A nanobody against a LuxR family transcriptional regulator

An arginine on a surface loop, met by acidic side chains of the nanobody, was the most distinctive residue of this site on a LuxR family transcriptional regulator from Alphaproteobacteria. The rest of the site also consisted mostly of loops, bearing a mixture of aromatic and polar side chains. Binding was never measured, and all structures and outcomes described here were computational predictions.

Target sequence: MIIDSHCHLNMKDFNGDLTNIISNAKRNSIGGMLTISTKIDEFKSISNIAKNNENIWYSLGIHPHNVDQSINDIENVVEKYSEDKKFIGIGETGLDYFYKNTNKNLQIQSFIKHIQLSRDTNLPIIVHTREADKDTIRILKNEYNKKPFKGLIHCFTATQELANEVLKLGFFISISGIITFKNAEPLRKVVKSIPKERLLIETDAPYLSPVPLRGKRNEPANVIHTANYLASLLNIPQNDLYEQTTRNFFNLFSKAEFIK

Starting nanobody: QWQLVESGGGLVQAGGSLRLSCTASGFTFSYRTMGWYRQTAGNEREWVAFINSFGLTKYADSVKGRFTISRDNAKNTVYLQMNSLKPEDTAVYYCATLDLYGGGDDVEVIYWGQGTPVTVSS

Here is the predicted structure of the unmutated complex.
């Protein structure tokens, strides 16, 4: 059994096809999925997808690309979902400095608010970081020192330094289909150094289809290609990777209940 | 089937402006990162500008302040507004859909347009 720890099942890419996508994943040994919000407007649709499907959970958060003044009301909006057993994570949140017209100050404010939510709800934080490792490390360490919290770095493409620092905080690191890409050798070297007890796997569907499916719409069933590549990279049996990453998922997301 | 169709190229004098358009079909445009590349004779294609699904942009140093990339998701169209054109901007301009990953230089182009030639006379 494999868990896809990060996908976007509410995206229009899946309109008219979502039932088939979920069925295909389950037929291909994907026993569960965590679907991730990127903005407040997605909260209702993503929670309904989880409500209507066994072993699909969701997170609530504002992606750094979507930060605006609505971050001031995030606590009140998230509180409406606090009693839902399928609501298991805070995110996607974090920092993305890659693009020219980003508002770094607002991203930092939003990231810190999501860390506070993670502490208050006792739910893991799901962190995005791109070209922002220095600030990501600084913020996570400073906030952890105030009051500990649990979390992960999603879709890891960051430096060895970021990996080392977040592992010291007890964080998990999630590996996407990027690990299969032709030019990802520097990433592969960092990933080999990560303890297997701290690894998760994900699709980030509909994005980032692994080899051999490059150029096609990604879906949760395709996480098997990422899992198998990672097992080969780490020189461990495929079933051991499946079991390890599934245990890691439920260790981090302790609120999640699996229904056999 | 995927299609990217560029238009708006042509001959322009140095200091002038052109606006390139690229209309997409056969895929969900609004969720794709789009970009413009250009190619001079005998050289590799070089990136010019990217725009992600959220409307965030990045530019090559050689065009910063002169070129603007934009998108209209309702029309499945990406634009390149080129101002203060120089003879060095003479190239075939290509629209592309692509994945960006890693530290900003890691790009995989998924599909290329046919290209539109731009000539800037001195």
């Amino acid at each position: 059994m494999i868990i896809d720890s990060h996908c976007h099942l509410n995206m229009k890419d899946f309109n008219g096809d979502l039932t088939n996508i979920i069925s295909n994943a389950k037929r291909n040994s994907i026993g569960g999925m965590l679907t991730i919000s990127t903005k407040i407007d997605e909260f209702k649709s993503i929670s309904n997808i989880a409500k209507n499907n066994e072993n699909i959970w969701y997170s609530l958060g504002i992606h750094p690309h979507n930060v605006d003044q609505s971050i001031n009301d995030i606590e009140n909006v998230v509180e409406k979902y606090s009693e839902d057993k399928k609501f298991i994570g805070i995110g996607e949140t974090g920092l993305d400095y890659f693009y020219k017209n980003t508002n770094k100050n607002l991203q930092i404010q939003s990231f810190i608010k999501h860390i506070q939510l993670s502490r208050d709800t006792n739910l893991p934080i799901i962190v995005h970081t791109r070209e922002a490792d220095k600030d990501t490390i600084r913020i996570l360490k400073n906030e952890y020192n105030k009051k500990p919290f649990k979390g992960l770095i999603h879709c890891f493409t960051a430096t060895q330094e970021l990996a080392n620092e977040v592992l010291k905080l007890g964080f998990f690191i999630s590996i996407s289909g990027i690990i299969t890409f032709k030019n990802a050798e520097p990433l592969r070297k960092v990933v080999k150094s990560i303890p297997k007890e701290r690894l998760l796997i994900e699709t980030d569907a509909p994005y980032l289809s692994p080899v051999p499916l490059r150029g096609k719409r990604n879906e949760p069933a395709n996480v098997i290609h990422t899992a198998n590549y990672l097992a080969s990279l780490l020189n461990i049996p495929q079933n051991d990777l499946y079991e390890q990453t599934t245990r890691n998922f439920f260790n981090l997301f302790s609120k999640a209940e699996f229904i056999k | 089937q995927w299609q990217l169709v560029e238009s708006g190229g042509g001959l322009v004098q140095a200091g002038g402006s052109l606006r390139l358009s690229c209309t997409a079909s056969g895929f969900t445009f609004s969720y794709r990162t789009m970009g413009w590349y250009r190619q001079t004779a005998g050289n590799e294609r070089e990136w010019v500008a990217f725009i992600n699904s959220f409307g965030l942009t990045k530019y090559a140093d050689s065009v910063k302040g002169r070129f603007t990339i934009s998108r209209d998701n309702a029309k499945n169209t990406v634009y390149l507004q080129m101002n203060s054109l120089k003879p060095e901007d003479t190239a075939v301009y290509y629209c592309a859909t692509l994945d960006l990953y890693g530290g900003g230089d890691d790009v995989e182009v998924i599909y290329w347009g046919q290209g539109t030639p731009v000539t800037v006379s001195s």

Numbering ran sequentially along each chain and followed no antibody scheme. The arginine, target R214, formed salt bridges with D99 and E108 in the nanobody's third binding loop, CDR3, which also reached target I178 and F181. CDR2 lay against target H65, F98 and Y99, and CDR1 against target D13 and Y207. Each mutant was made from, and compared with, the best design at that point, called the parent.

(1) Y101W replaced a CDR3 tyrosine that rested against target I178 and F181. The mutant outperformed the starting design by a wide margin in silico and became the parent. Tryptophan kept those contacts, extended to target T157, N183 and A184, and made a backbone hydrogen bond to T157. Its larger ring system probably covered this patch more completely, although contacts elsewhere in the interface also changed.

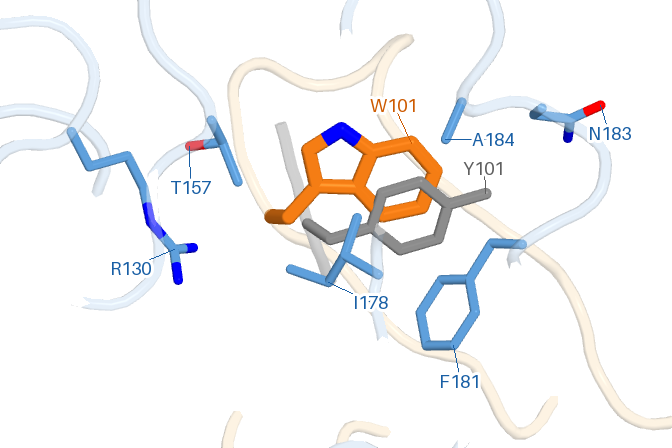
Y101W beside target T157, I178, F181, N183 and A184, with the old side chain in gray, the new one in orange and target residues in blue. Throughout, dashed lines are the polar contacts of just the one model drawn; the text counts only contacts that most of the models share.

(2) Y31F removed the hydroxyl from a CDR1 tyrosine that touched target D13, Y207 and R217 and hydrogen-bonded to the R217 backbone. Predicted binding was essentially unchanged, and the parent was kept. Phenylalanine lost the hydrogen bond but preserved the packing and added target P206, suggesting that the hydroxyl contributed little or that the new contact offset its loss.

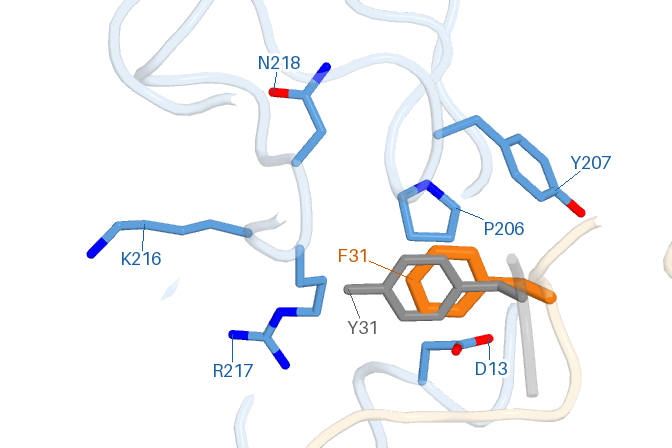
Y31F among target D13, P206, Y207 and R217.

(3) D99R reversed the charge of a CDR3 aspartate that paired with target R214 and lay against F181 and L208. The mutant was expected to be a much weaker binder and was set aside. It could not be placed reliably on the target, so its contacts were unknown. Replacing a salt bridge with repulsion between arginines was a plausible cause.

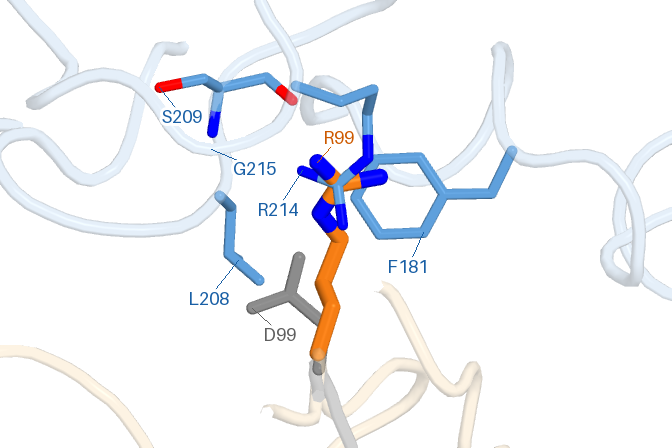
D99R superimposed on the parent's pose, near target F181, L208 and R214.

(4) F54E put a carboxylate in place of a CDR2 phenylalanine that leaned on target H65. In silico this mutant outperformed the parent, and Y101W/F54E was carried forward. Glutamate formed a hydrogen bond to the same histidine. An imidazole ring can donate such a bond, so a polar acceptor may have suited it better than a nonpolar ring.

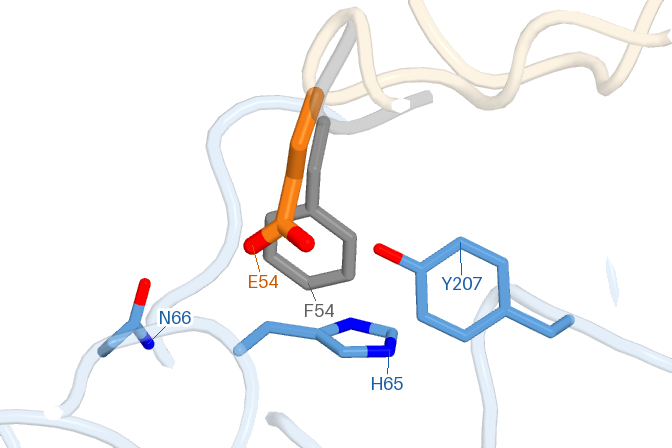
F54E next to target H65, N66 and Y207.

(5) I110L moved the branch point of a CDR3 side chain in contact with target G215. The mutant performed about as well as the parent in silico, and isoleucine stayed. Leucine still met G215 and also reached target R214. The position appeared to accept either shape of a medium-sized hydrocarbon.

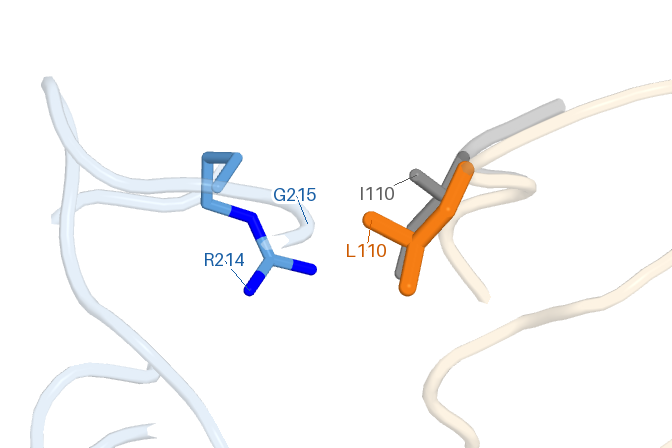
I110L alongside target R214 and G215.

(6) L100W enlarged a CDR3 leucine that sat against target F98 and hydrogen-bonded through its backbone to target R130. A weaker binder was expected, and the mutation was dropped. Tryptophan preserved both interactions, but the neighboring nanobody residues were affected: D99 left target L208, and W101 lost its backbone bond to target T157. The added bulk may have disturbed the loop more than new contacts elsewhere could repay.

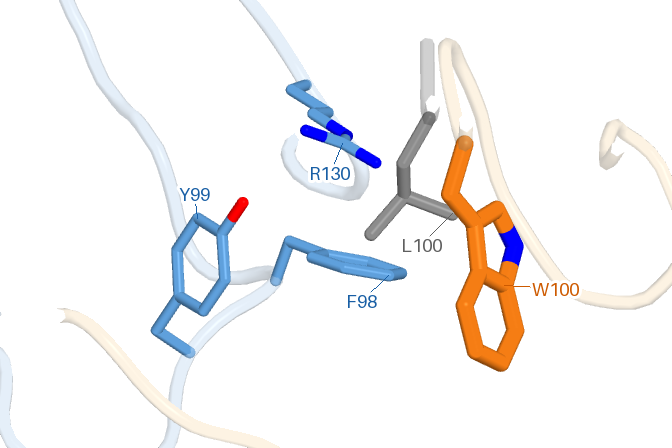
L100W with target F98, Y99 and R130.

(7) I110T introduced a smaller, polar side chain where isoleucine touched target G215. This mutant underperformed in silico and was not retained. Threonine still contacted G215, and nanobody E108 gained packing against target R214, so no lost contact explained the result. Since leucine had been tolerated, reduced nonpolar surface was a possible reason.

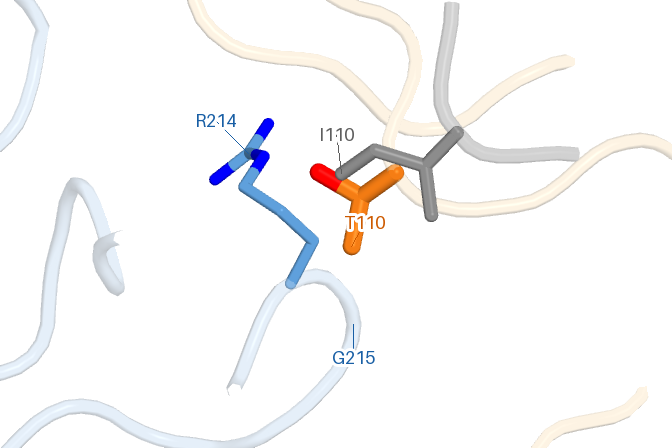
I110T near target R214 and G215.

(8) D99K substituted lysine for the aspartate that formed a salt bridge with target R214, beside F181 and L208. The mutant underperformed severely in silico, leaving the parent in place. As with arginine, the prediction gave no dependable binding geometry. Taken together, these mutants suggested that positive charge was poorly tolerated opposite R214, whichever group carried it.

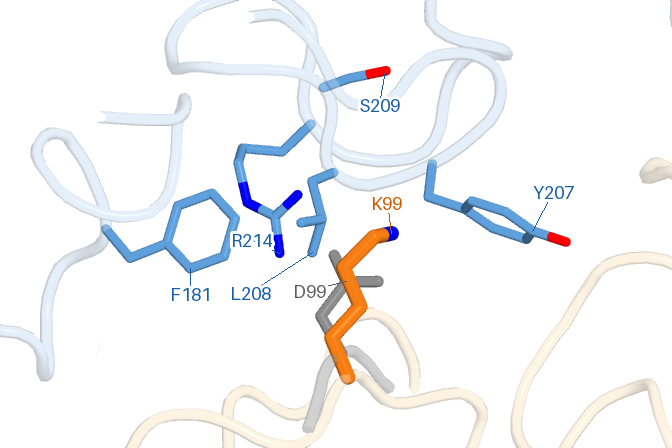
D99K overlaid on the parent's pose, with target F181, L208 and R214.

(9) G102Y added an aromatic ring at a CDR3 glycine that only grazed target F98, R130 and E131. The result was expected to be a far weaker binder, and glycine was kept. Tyrosine reached target T157 and A184, but hydrogen bonds from nanobody K58 to target F98 and from nanobody V107 to target N183 disappeared. Glycine probably allowed a loop shape or a close approach that a large side chain prevented.

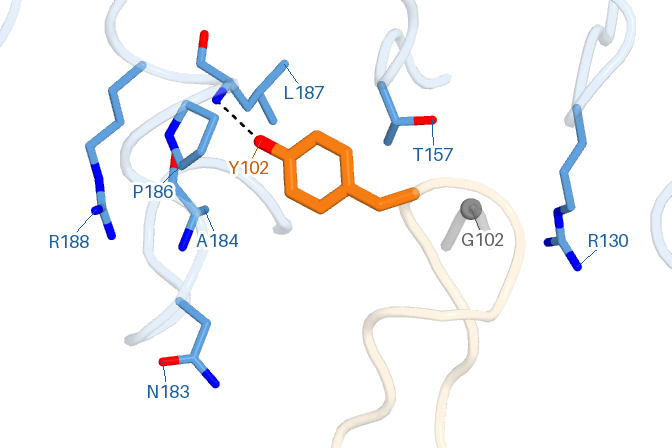
G102Y amid target R130, T157, N183 and A184.

(10) L56I exchanged a CDR2 leucine, in contact with target H65 and Y99, for its isomer. In silico the mutant greatly underperformed the parent and was discarded. Isoleucine touched the same residues, but nanobody E54 lost its hydrogen bond to H65. Branching nearer the backbone may have altered the fit around the histidine, though the contacts only partly explained so large an effect.

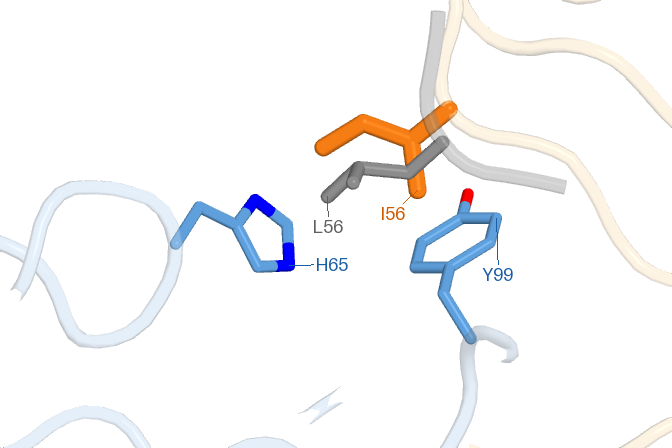
L56I beside target H65 and Y99.

(11) L100M placed a flexible, unbranched chain at the leucine that met target F98 and made a backbone bond to R130. The mutant was expected to bind more weakly and was not pursued. Methionine contacted target F98 and Y99, while the backbone bond to R130 passed to nanobody G102. Nanobody D99 and E108 both lost contact with target F181, again suggesting that a longer side chain here unsettled other parts of CDR3.

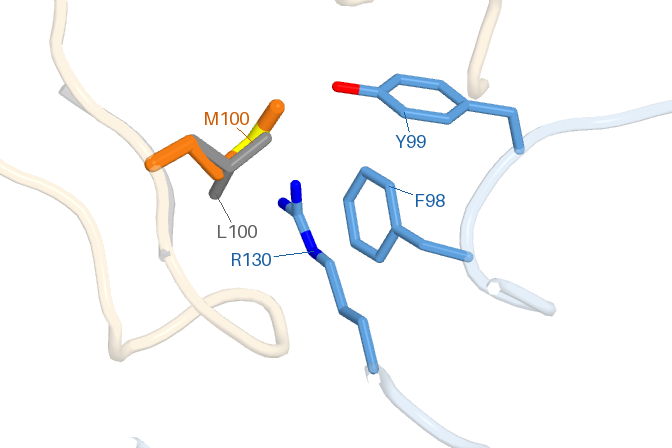
L100M near target F98, Y99 and R130.

(12) L100V shortened the same leucine, the partner of target F98 and R130. This mutant roughly matched the parent in silico and did not replace it. Valine maintained both the packing against F98 and the backbone bond to R130. Set beside tryptophan and methionine, it pointed to a preference for compact, branched aliphatic side chains.

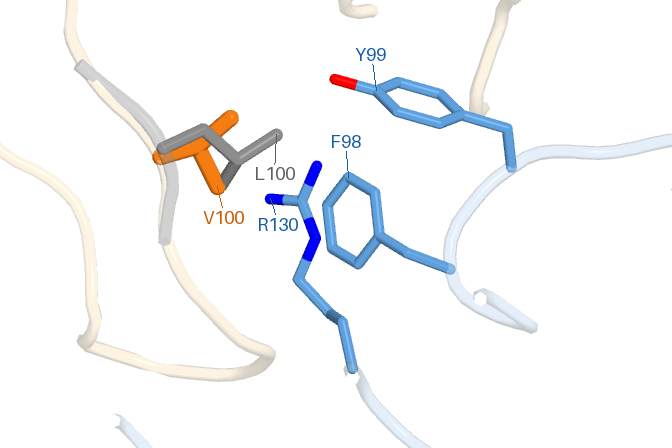
L100V alongside target F98, Y99 and R130.

(13) W101Y restored tyrosine where tryptophan spanned target T157, I178, F181, N183 and A184, this time with F54E present. The reversion underperformed in silico, so tryptophan remained. Tyrosine held on to T157, I178 and F181, including the backbone bond to T157, but fell short of N183 and A184. Backbone bonds from nanobody G103 and V107 to the target were also lost. As in the first mutant, the reach of the larger ring seemed to matter.

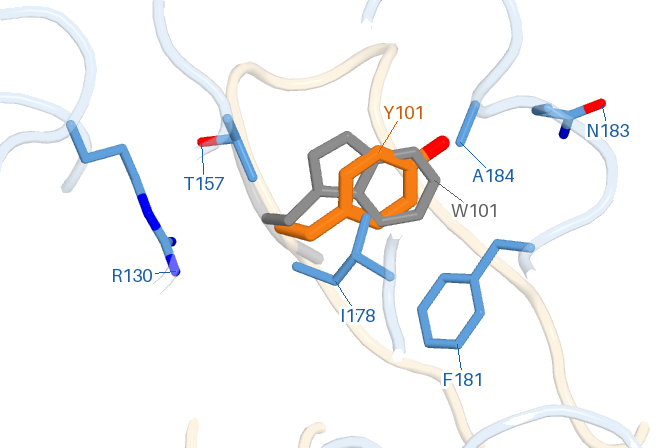
W101Y among target T157, I178, F181, N183 and A184.

(14) D99E lengthened, by a methylene group, the acid that paired with target R214 and touched F181 and L208. The mutant was expected to be a weaker binder, and aspartate was retained. Glutamate kept the salt bridge and the L208 contact but lost F181, and nanobody L100 lost its backbone bond to target R130. The penalty was milder than for charge reversal, suggesting that charge mattered most and length also counted.

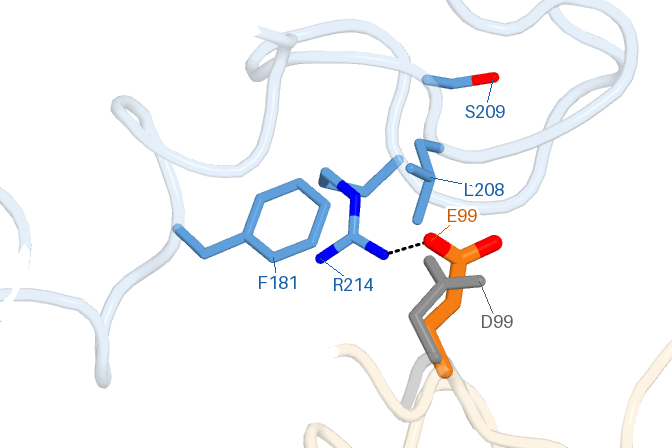
D99E next to target F181, L208 and R214.

(15) Y31I put a branched aliphatic residue in place of the CDR1 tyrosine, which in the current parent contacted only target D13. The mutant outperformed that parent in silico, and Y101W/F54E/Y31I succeeded it. Isoleucine lay against target D13, P206, Y207 and R217. Nanobody S30 gained a hydrogen bond to D13, and nanobody E108 gained contacts with target K182 and N183. Phenylalanine had touched the same residues as isoleucine without benefit in an earlier parent, so any advantage may have come from the smaller shape and the adjustments around it.

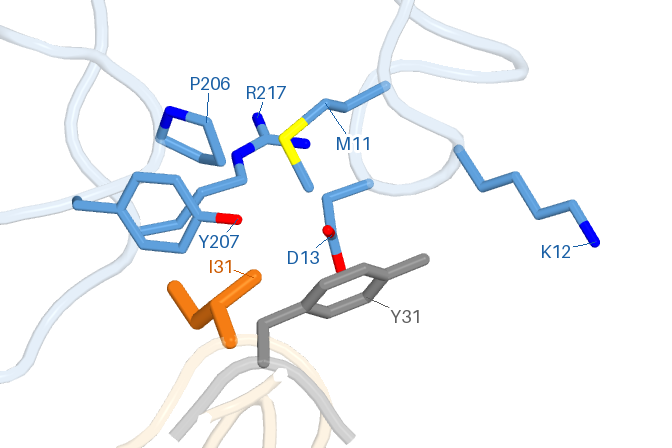
Y31I with target D13, P206, Y207 and R217.

(16) E108F replaced a CDR3 glutamate that formed a salt bridge with target R214, rested on F181 and K182, and hydrogen-bonded to the backbone of K182 and N183. A much weaker binder was expected, and the parent stood. Phenylalanine made only glancing contact with R214, and the nanobody shifted on the target. A ring can supply neither the charge nor the hydrogen bonds of a carboxylate, which had probably helped to fix the orientation.

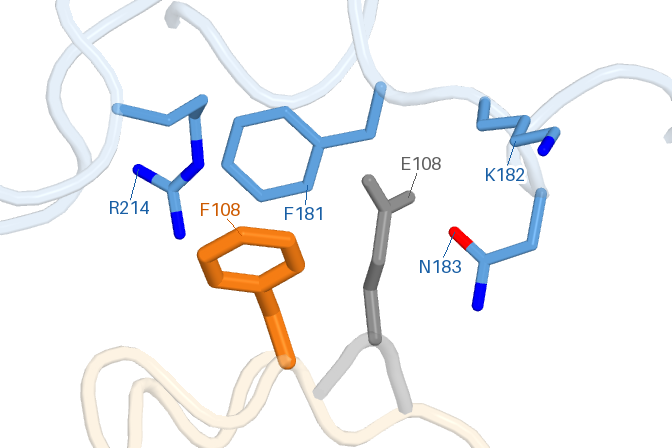
E108F near target F181, K182, N183 and R214.

(17) I110R brought a positive charge to the isoleucine that now lay against target R214. The mutant underperformed by a large margin in silico and was set aside. The new arginine still touched R214, but nanobody R32 also came close to that residue, and nanobody E108 lost its bond to the backbone of target N183. Crowded positive charges probably added to the loss of nonpolar character seen with threonine.

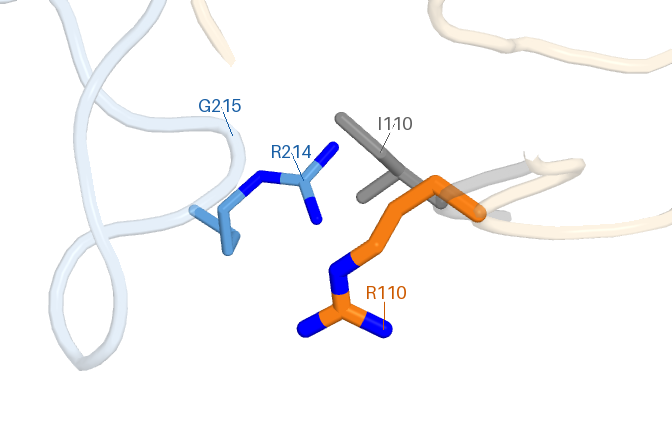
I110R beside target R214 and G215.

The best design overall was Y31I/F54E/Y101W. Its interface was predicted with confidence, and it was expected to be a much stronger binder than the starting nanobody.

Final nanobody: QWQLVESGGGLVQAGGSLRLSCTASGFTFSIRTMGWYRQTAGNEREWVAFINSEGLTKYADSVKGRFTISRDNAKNTVYLQMNSLKPEDTAVYYCATLDLWGGGDDVEVIYWGQGTPVTVSS

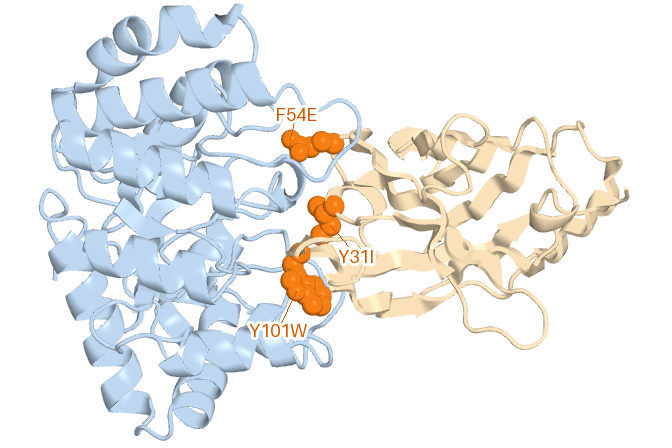
The final complex, with the target in pale blue, the nanobody in pale orange and the side chains of Y31I/F54E/Y101W as orange spheres.

The predictions favored a binder that met target R214 with acids in CDR3: aspartate in preference to glutamate at position 99, and glutamate at 108. Nearby, position 110 was best served by a nonpolar isoleucine or leucine. The same loop did best with tryptophan at 101 to cover the patch around target I178 and F181, leucine or valine at 100 against target F98, and glycine at 102. Outside CDR3, the preferred residues were glutamate at 54 to hydrogen-bond with target H65, leucine at 56 against target H65 and Y99, and isoleucine at 31 beside target P206 and Y207.

The predictions weighed most heavily against positive charge at nanobody positions 99 and 110, an aromatic ring at 102 or 108, and the seemingly conservative isoleucine at 56. Less strongly, they disfavored longer side chains at 100 and a small polar residue at 110.